Side-chain replacements in a nanobody against an archaeal phospholipid-binding protein

The target was a phospholipid-binding protein from Euryarchaeota, or possibly one domain of it. Its site was made almost entirely of loops, and the binder was a 124-residue nanobody.

Target sequence: MDTLTITLDFLIFPPTSTCDGGNHSPRIRIAGLRAASVAVMAVNPFQPSCCSFCPWLIWNLPPVHEIPAGIPSEGVVSHPVAAVQGRNDQGTIGYMGPCPPQGSTHRYTFKVYGLDTLLDLPPGSTKDGLIAAMRGHVLQYGDTMAMYSR

Starting nanobody: DVQLVESGGGLVQPGGSLRLSCAASGFTFSDYMMGWFRQAPGKEREFIGAILKGIDLAYYAVSEKGRFTISRDNSKNTLYLQMNSLRPEDTAVYYCAALYDLKGYRLPERYDYWGQGTLVTVSS

Structure prediction before any mutation:
């Protein structure tokens, strides 16, 4: 399995990519990509419910070196890039930025998968649906993280 | 029997526009990803773009950057290619194709069904 190098523009979330500033998804740069499509799962392992929380599911991106910032909160996205988005663990479509309780810190890990195919997975599917659909299709993997304190 | 029939080709001036259609029969059109390819004389068949089944989301070769638009109408079993700002280099036979297994959607050898093509000539 080939390793992807994943880069964000920040180590600390800018407010614009958080609940304090509009929940705009970040730009994600991808190096070493040699796949037919890209999927991203954002994960926050420090939820109070003691379970992993998945604030963002996006797949069927073309093999791009950069996922643009500000992906619209839609199940089917034509601009700025072709993509399909799922229902995050907050129950909404698309990216939900970190929103830690006052005085606490959230860490988001952005898991990026290079896949050998487009997925036959409907918009609004959940994290378990995406995990199942990717089974047997993952060629490349990389991750990165960022933190946000309130 | 499966048929894909392209139409709308012809002679067009540089800078002009042309809309191609691909009429499908003999299979369940809505179950297939549909693609457009072209082949210029002496060249290999080249991927132009494709559109997903079930949702209207299209993927394009980088070389076509914004000039071409793919759409489909599942109620008419028809695939479309809108070509704008045409250049002499766009002269080719244009083929539609159907793909069931999404793996390799950019590769002509992976497609299950092919039309016979329609000629587009861009010349003054």
């Amino acid at each position: 399995m080939d390793t992807l190098t994943i880069t964000l523009d920040f180590l600390i979330f800018p407010p614009t990519s958080t609940c304090d500033g509009g929940n705009h998804s970040p730009r994600i740069r991808i190096a070493g990509l040699r796949a037919a499509s890209v999927a991203v799962m954002a994960v926050n392992p420090f939820q109070p419910s003691c379970c992993s929380f998945c604030p963002w599911l996006i797949w069927n991106l073309p093999p791009v070196h950069e996922i643009p910032a500000g992906i619209p909160s839609e199940g089917v996205v034509s601009h700025p890039v072709a993509a399909v988005q799922g229902r995050n663990d907050q129950g909404t479509i698309g990216y939900m930025g970190p929103c830690p309780p006052q005085g606490s810190t959230h860490r988001y890990t952005f898991k990026v998968y290079g896949l050998d195919t487009l997925l036959d997975l409907p918009p609004g599917s959940t994290k378990d649906g995406l995990i199942a659909a990717m089974r047997g299709h993952v060629l490349q993997y990389g991750d990165t993280m960022a933190m946000y304190s309130r | 029997d499966v048929q894909l029939v392209e139409s709308g080709g012809g002679l067009v001036q540089p800078g002009g526009s042309l809309r191609l259609s691909c009429a499908a029969s003999g299979f369940t059109f809505s179950d297939y990803m549909m693609g457009w390819f072209r082949q210029a004389p002496g060249k290999e068949r080249e991927f132009i773009g494709a559109i997903l089944k079930g949702i209207d989301l299209a993927y394009y070769a980088v070389s076509e950057k914004g000039r071409f638009t793919i759409s489909r109408d599942n109620s008419k079993n028809t695939l479309y290619l809108q070509m704008n700002s045409l250049r002499p280099e766009d002269t080719a036979v244009y083929y539609c194709a159907a793909l069931y297994d999404l793996k390799g959607y950019r590769l002509p050898e992976r497609y299950d069904y092919w039309g016979q093509g329609t000629l587009v000539t861009v010349s003054s």

Residues are numbered sequentially along each chain, not by an antibody scheme. All structures and binding effects were computed rather than measured, and may be mistaken.

At the start, binder residues M33 in CDR1, Y59 in CDR2, and L102 and Y105 in CDR3 gathered around target L118. The binder's I55 and L57 covered target V76, while its K53 and K103 formed salt bridges with target D120 and D116, respectively.

The first mutant, Y105M, replaced the CDR3 tyrosine lying against target L118. It was predicted to be far less sticky toward the target. No reliable bound arrangement emerged, which suggested that a flexible methionine could not stand in for the broad ring.

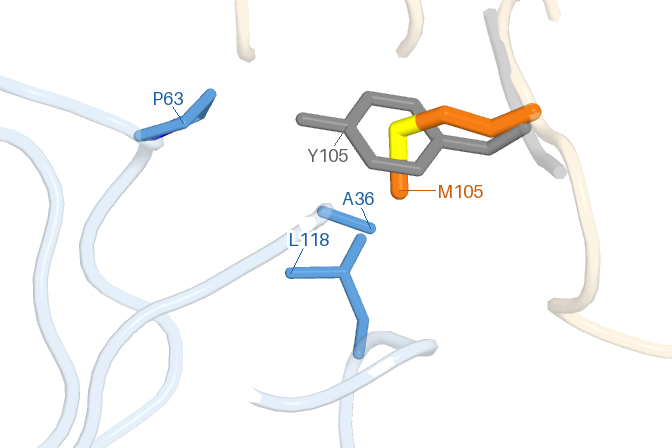
Y105M is overlaid on the earlier pose near target A36, P63 and L118, with the old side chain gray, the new one orange and the target's residues blue. Dashes in these pictures mark polar contacts in a single prediction; a bond that most other predictions lack is treated as absent in the text.

L52Y+Y59R altered CDR2, where L52 grazed target N60 and L118, and Y59 hydrogen-bonded to the N60 backbone while resting on N60, P62, A82 and L118. The pair severely compromised predicted affinity. The complex could not be modelled with confidence. Losing the well-connected tyrosine was a plausible cause, but crowding at position 52 could also have contributed.

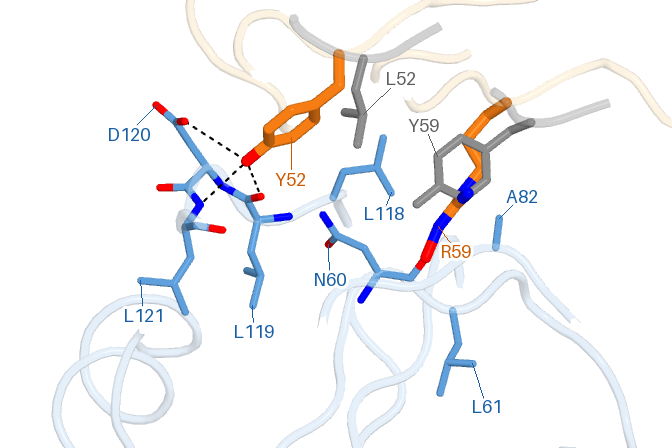
L52Y+Y59R is shown with target residues including N60, A82 and L118.

L102F put a ring in place of the CDR3 leucine touching target L118. The change hurt predicted binding. The phenylalanine reached target L118, L119 and D120, and its backbone hydrogen-bonded to T117, so the contacts alone did not explain the loss.

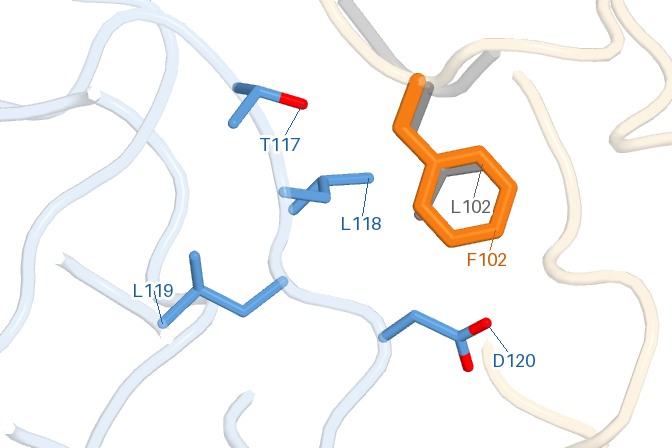
L102F is shown beside target T117, L118, L119 and D120.

Y105L exchanged the tyrosine on target L118 for a branched aliphatic residue. In this mutant, the modelled interaction was greatly weakened. As with methionine, no dependable placement was found, implying that hydrophobicity alone was insufficient here.

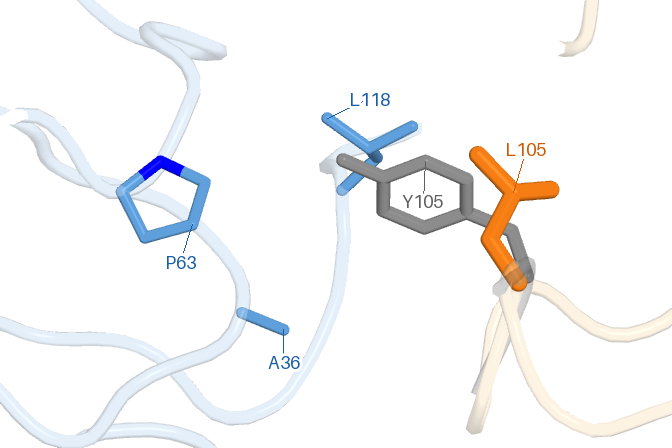
Y105L is overlaid on the earlier pose near target A36, P63 and L118.

R106L replaced a CDR3 arginine that had no lasting contact with the target. This binder was predicted to outbind the running best, until then the starting design, and took its place. The leucine only brushed target A36 and P63, so the gain may have come from removing a charge beside a nonpolar patch.

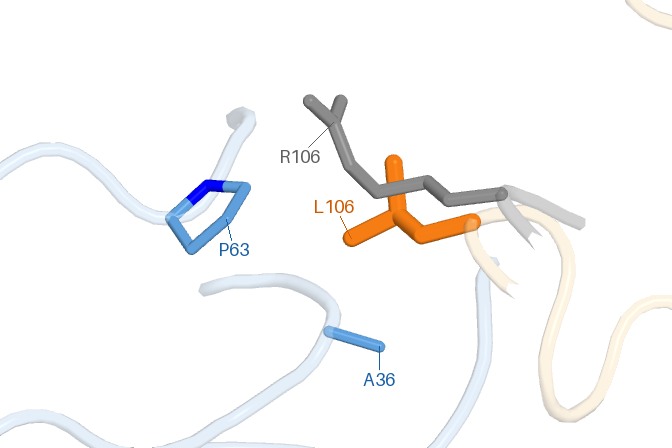
R106L is shown with target A36 and P63.

With R106L carried forward, K103H changed the CDR3 lysine that lay along target D116 and T117, forming a salt bridge to the former and a backbone hydrogen bond to the latter. It rendered the modelled binder less sticky. Histidine kept the packing and backbone bond but offered D116 a hydrogen bond, probably a poor substitute for a charge pair.

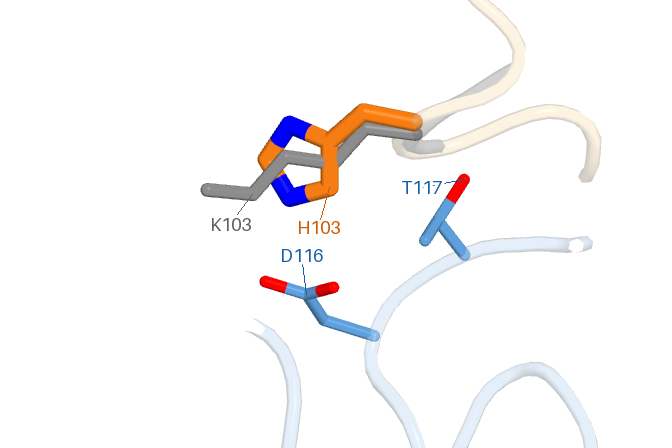
K103H is shown with target D116 and T117.

I55K placed a charge where the CDR2 isoleucine met target V76. The replacement sharply reduced computed affinity. Lysine found no stable partner, and binder L57 lost its contact with target A83. This hydrophobic patch apparently had nothing to offer a charged side chain.

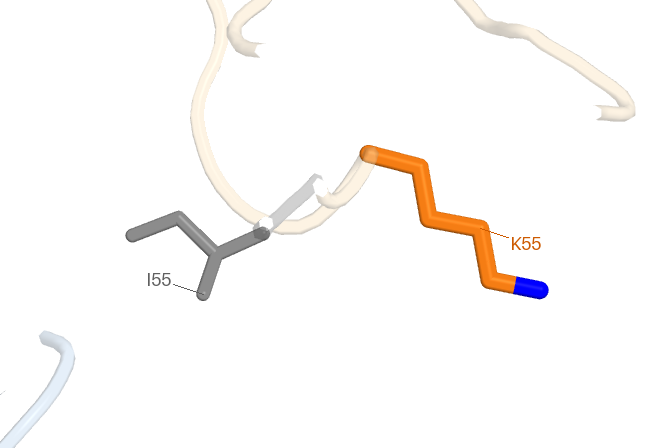
I55K is shown with the earlier binder overlaid on the new pose and no target residue near enough to draw.

Y105W enlarged a ring that, in the running best, touched target A36 and L118 and hydrogen-bonded to the A36 backbone. The change helped predicted binding and was kept alongside R106L. Tryptophan retained the hydrogen bond and lay against target P62 and L118, while binder L106 settled onto target P63. Given the methionine and leucine results, the position seemed to favor a broad aromatic group able to donate a hydrogen bond.

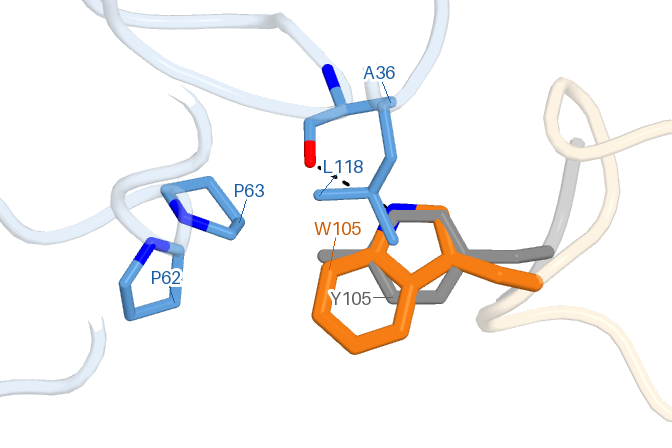
Y105W is shown among target A36, P62, P63 and L118.

L102N swapped the leucine on target L118 for a polar residue of similar size. The computed interaction was weakened. Asparagine still touched L118 and added hydrogen bonds to its backbone and to target D120, but these perhaps did not repay the cost of stripping water from an amide.

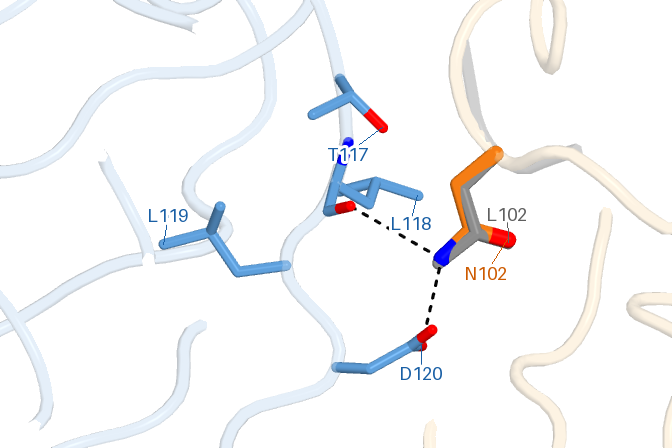
L102N is shown beside target T117, L118, L119 and D120.

K103Y substituted a neutral ring for the lysine paired with target D116. This binder was predicted to fall far short of the running best. Its position on the target was uncertain, and the extra bulk may have compounded the loss of charge.

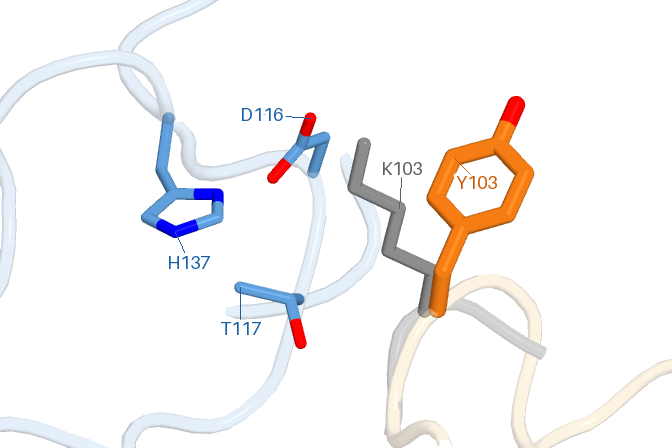
K103Y is overlaid on the earlier pose near target D116, T117 and H137.

K53N+L57Y changed both the CDR2 lysine bridging to target D120 and the leucine seated on target V76, A82 and A83. Together they were predicted to make the binder much less sticky. No convincing complex emerged, and a lost salt bridge, an oversized ring or both could have been responsible.

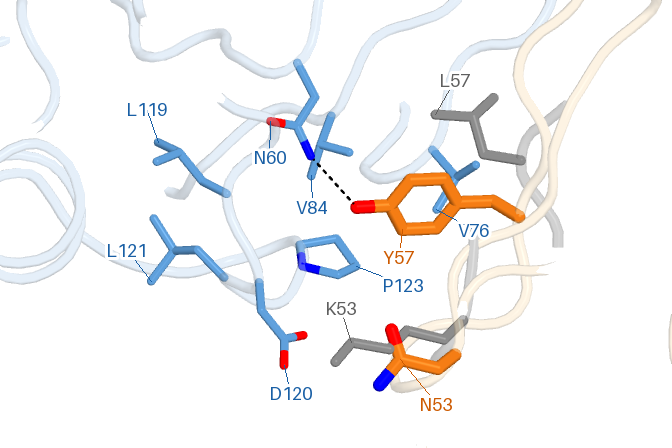
K53N+L57Y is shown with target residues including V76, V84 and D120.

K103E+W105M reversed the charge facing target D116 and removed the ring that engaged target A36, P62 and L118. The combination badly compromised predicted affinity. It gave no trustworthy binding geometry. Repulsion from D116 and loss of aromatic packing were both likely, though their shares could not be separated.

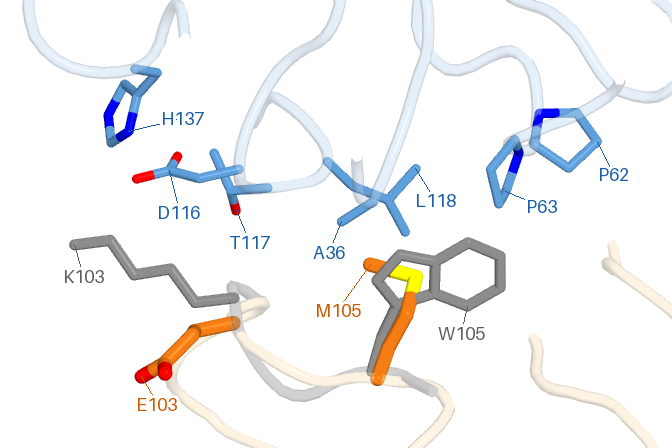
K103E+W105M is overlaid on the earlier pose near target residues including A36, P62, D116 and L118.

L57S shortened the leucine spanning target V76, A82 and A83. The change hurt modelled binding greatly. Serine reached only V76, suggesting that this patch needed a larger nonpolar side chain to cover it.

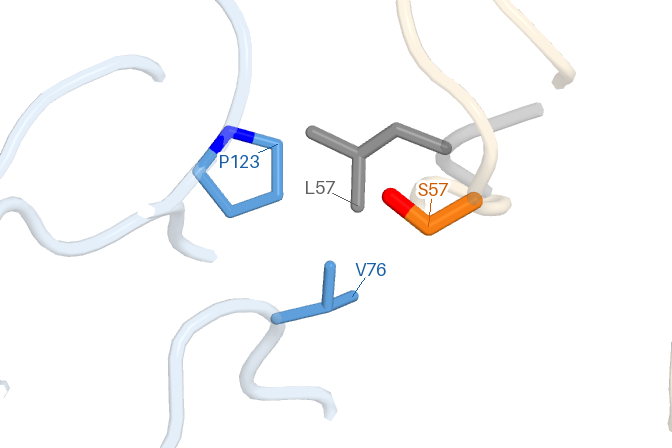
L57S is shown near target V76 and P123, with the earlier binder overlaid on the new pose.

K103L put a hydrocarbon side chain in place of the lysine beside target D116 and T117. In this mutant, the predicted interaction was weakened. Leucine still touched D116 and kept the backbone bond to T117, but made no salt bridge. As with histidine, the missing positive charge was the likely reason.

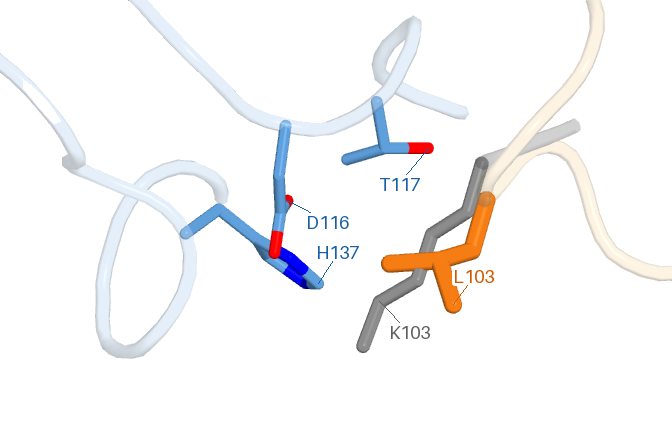
K103L is shown with target D116, T117 and H137.

L52M+K53R changed neighbors in CDR2, the leucine that skimmed target N60 and L118 and the lysine paired with target D120. This binder was predicted to outbind the running best, and both replacements were carried forward. Methionine rested against L118, and arginine maintained the salt bridge. Closer packing, a better-placed charge or both may have helped.

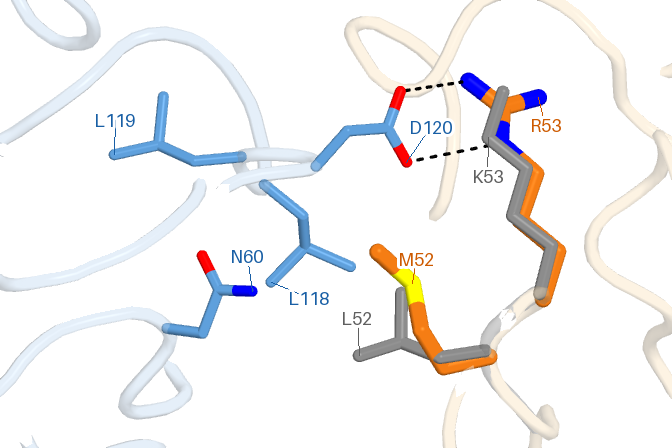
L52M+K53R is shown with target N60, L118, L119 and D120.

R53K+L102V returned the arginine facing target D120 to lysine and trimmed the leucine on target L118. The pair left the binder less sticky in the prediction. Valine still met L118, but lysine held no consistent contact, and binder I55 lost touch with target P123. This hinted that arginine secured D120 better, although the smaller valine could also have contributed.

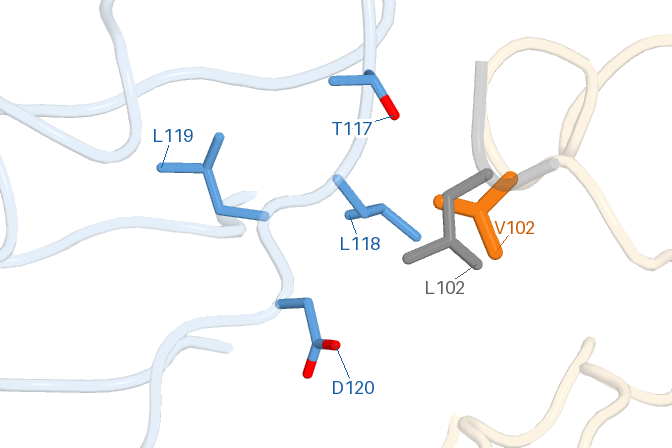
L102V is shown beside target T117, L118, L119 and D120.

The best design overall carried L52M+K53R+Y105W+R106L. It was predicted to bind far better than the start, and its interface was modelled with confidence.

Final nanobody: DVQLVESGGGLVQPGGSLRLSCAASGFTFSDYMMGWFRQAPGKEREFIGAIMRGIDLAYYAVSEKGRFTISRDNSKNTLYLQMNSLRPEDTAVYYCAALYDLKGWLLPERYDYWGQGTLVTVSS

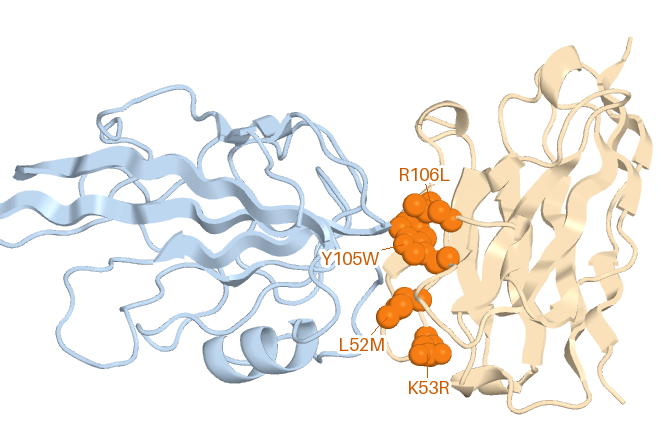
The final complex is shown with the target pale blue, the binder pale orange and the side chains that differ from the start as orange spheres.

Taken together, the predictions favored a hydrophobic enclosure of target L118 by binder M33, M52, Y59, L102 and W105. The rings of Y59 and W105 also hydrogen-bonded to the target backbone at N60 and A36. Binder position 105 did best with tryptophan, and leucine was preferred at 102 and at 106, beside target P63. The patch around target V76 favored substantial aliphatic side chains, isoleucine at binder position 55 and leucine at 57. Target D116 and D120 were best met by positive charges, supplied by binder K103 and R53.

The predictions argued against removing the ring at binder position 105, giving up the positive charge at 103, placing lysine at 55 or serine at 57, and using phenylalanine or asparagine at 102, even though these added contacts. Preferences at 52, 53 and 59 were less certain, because those positions changed only in combinations.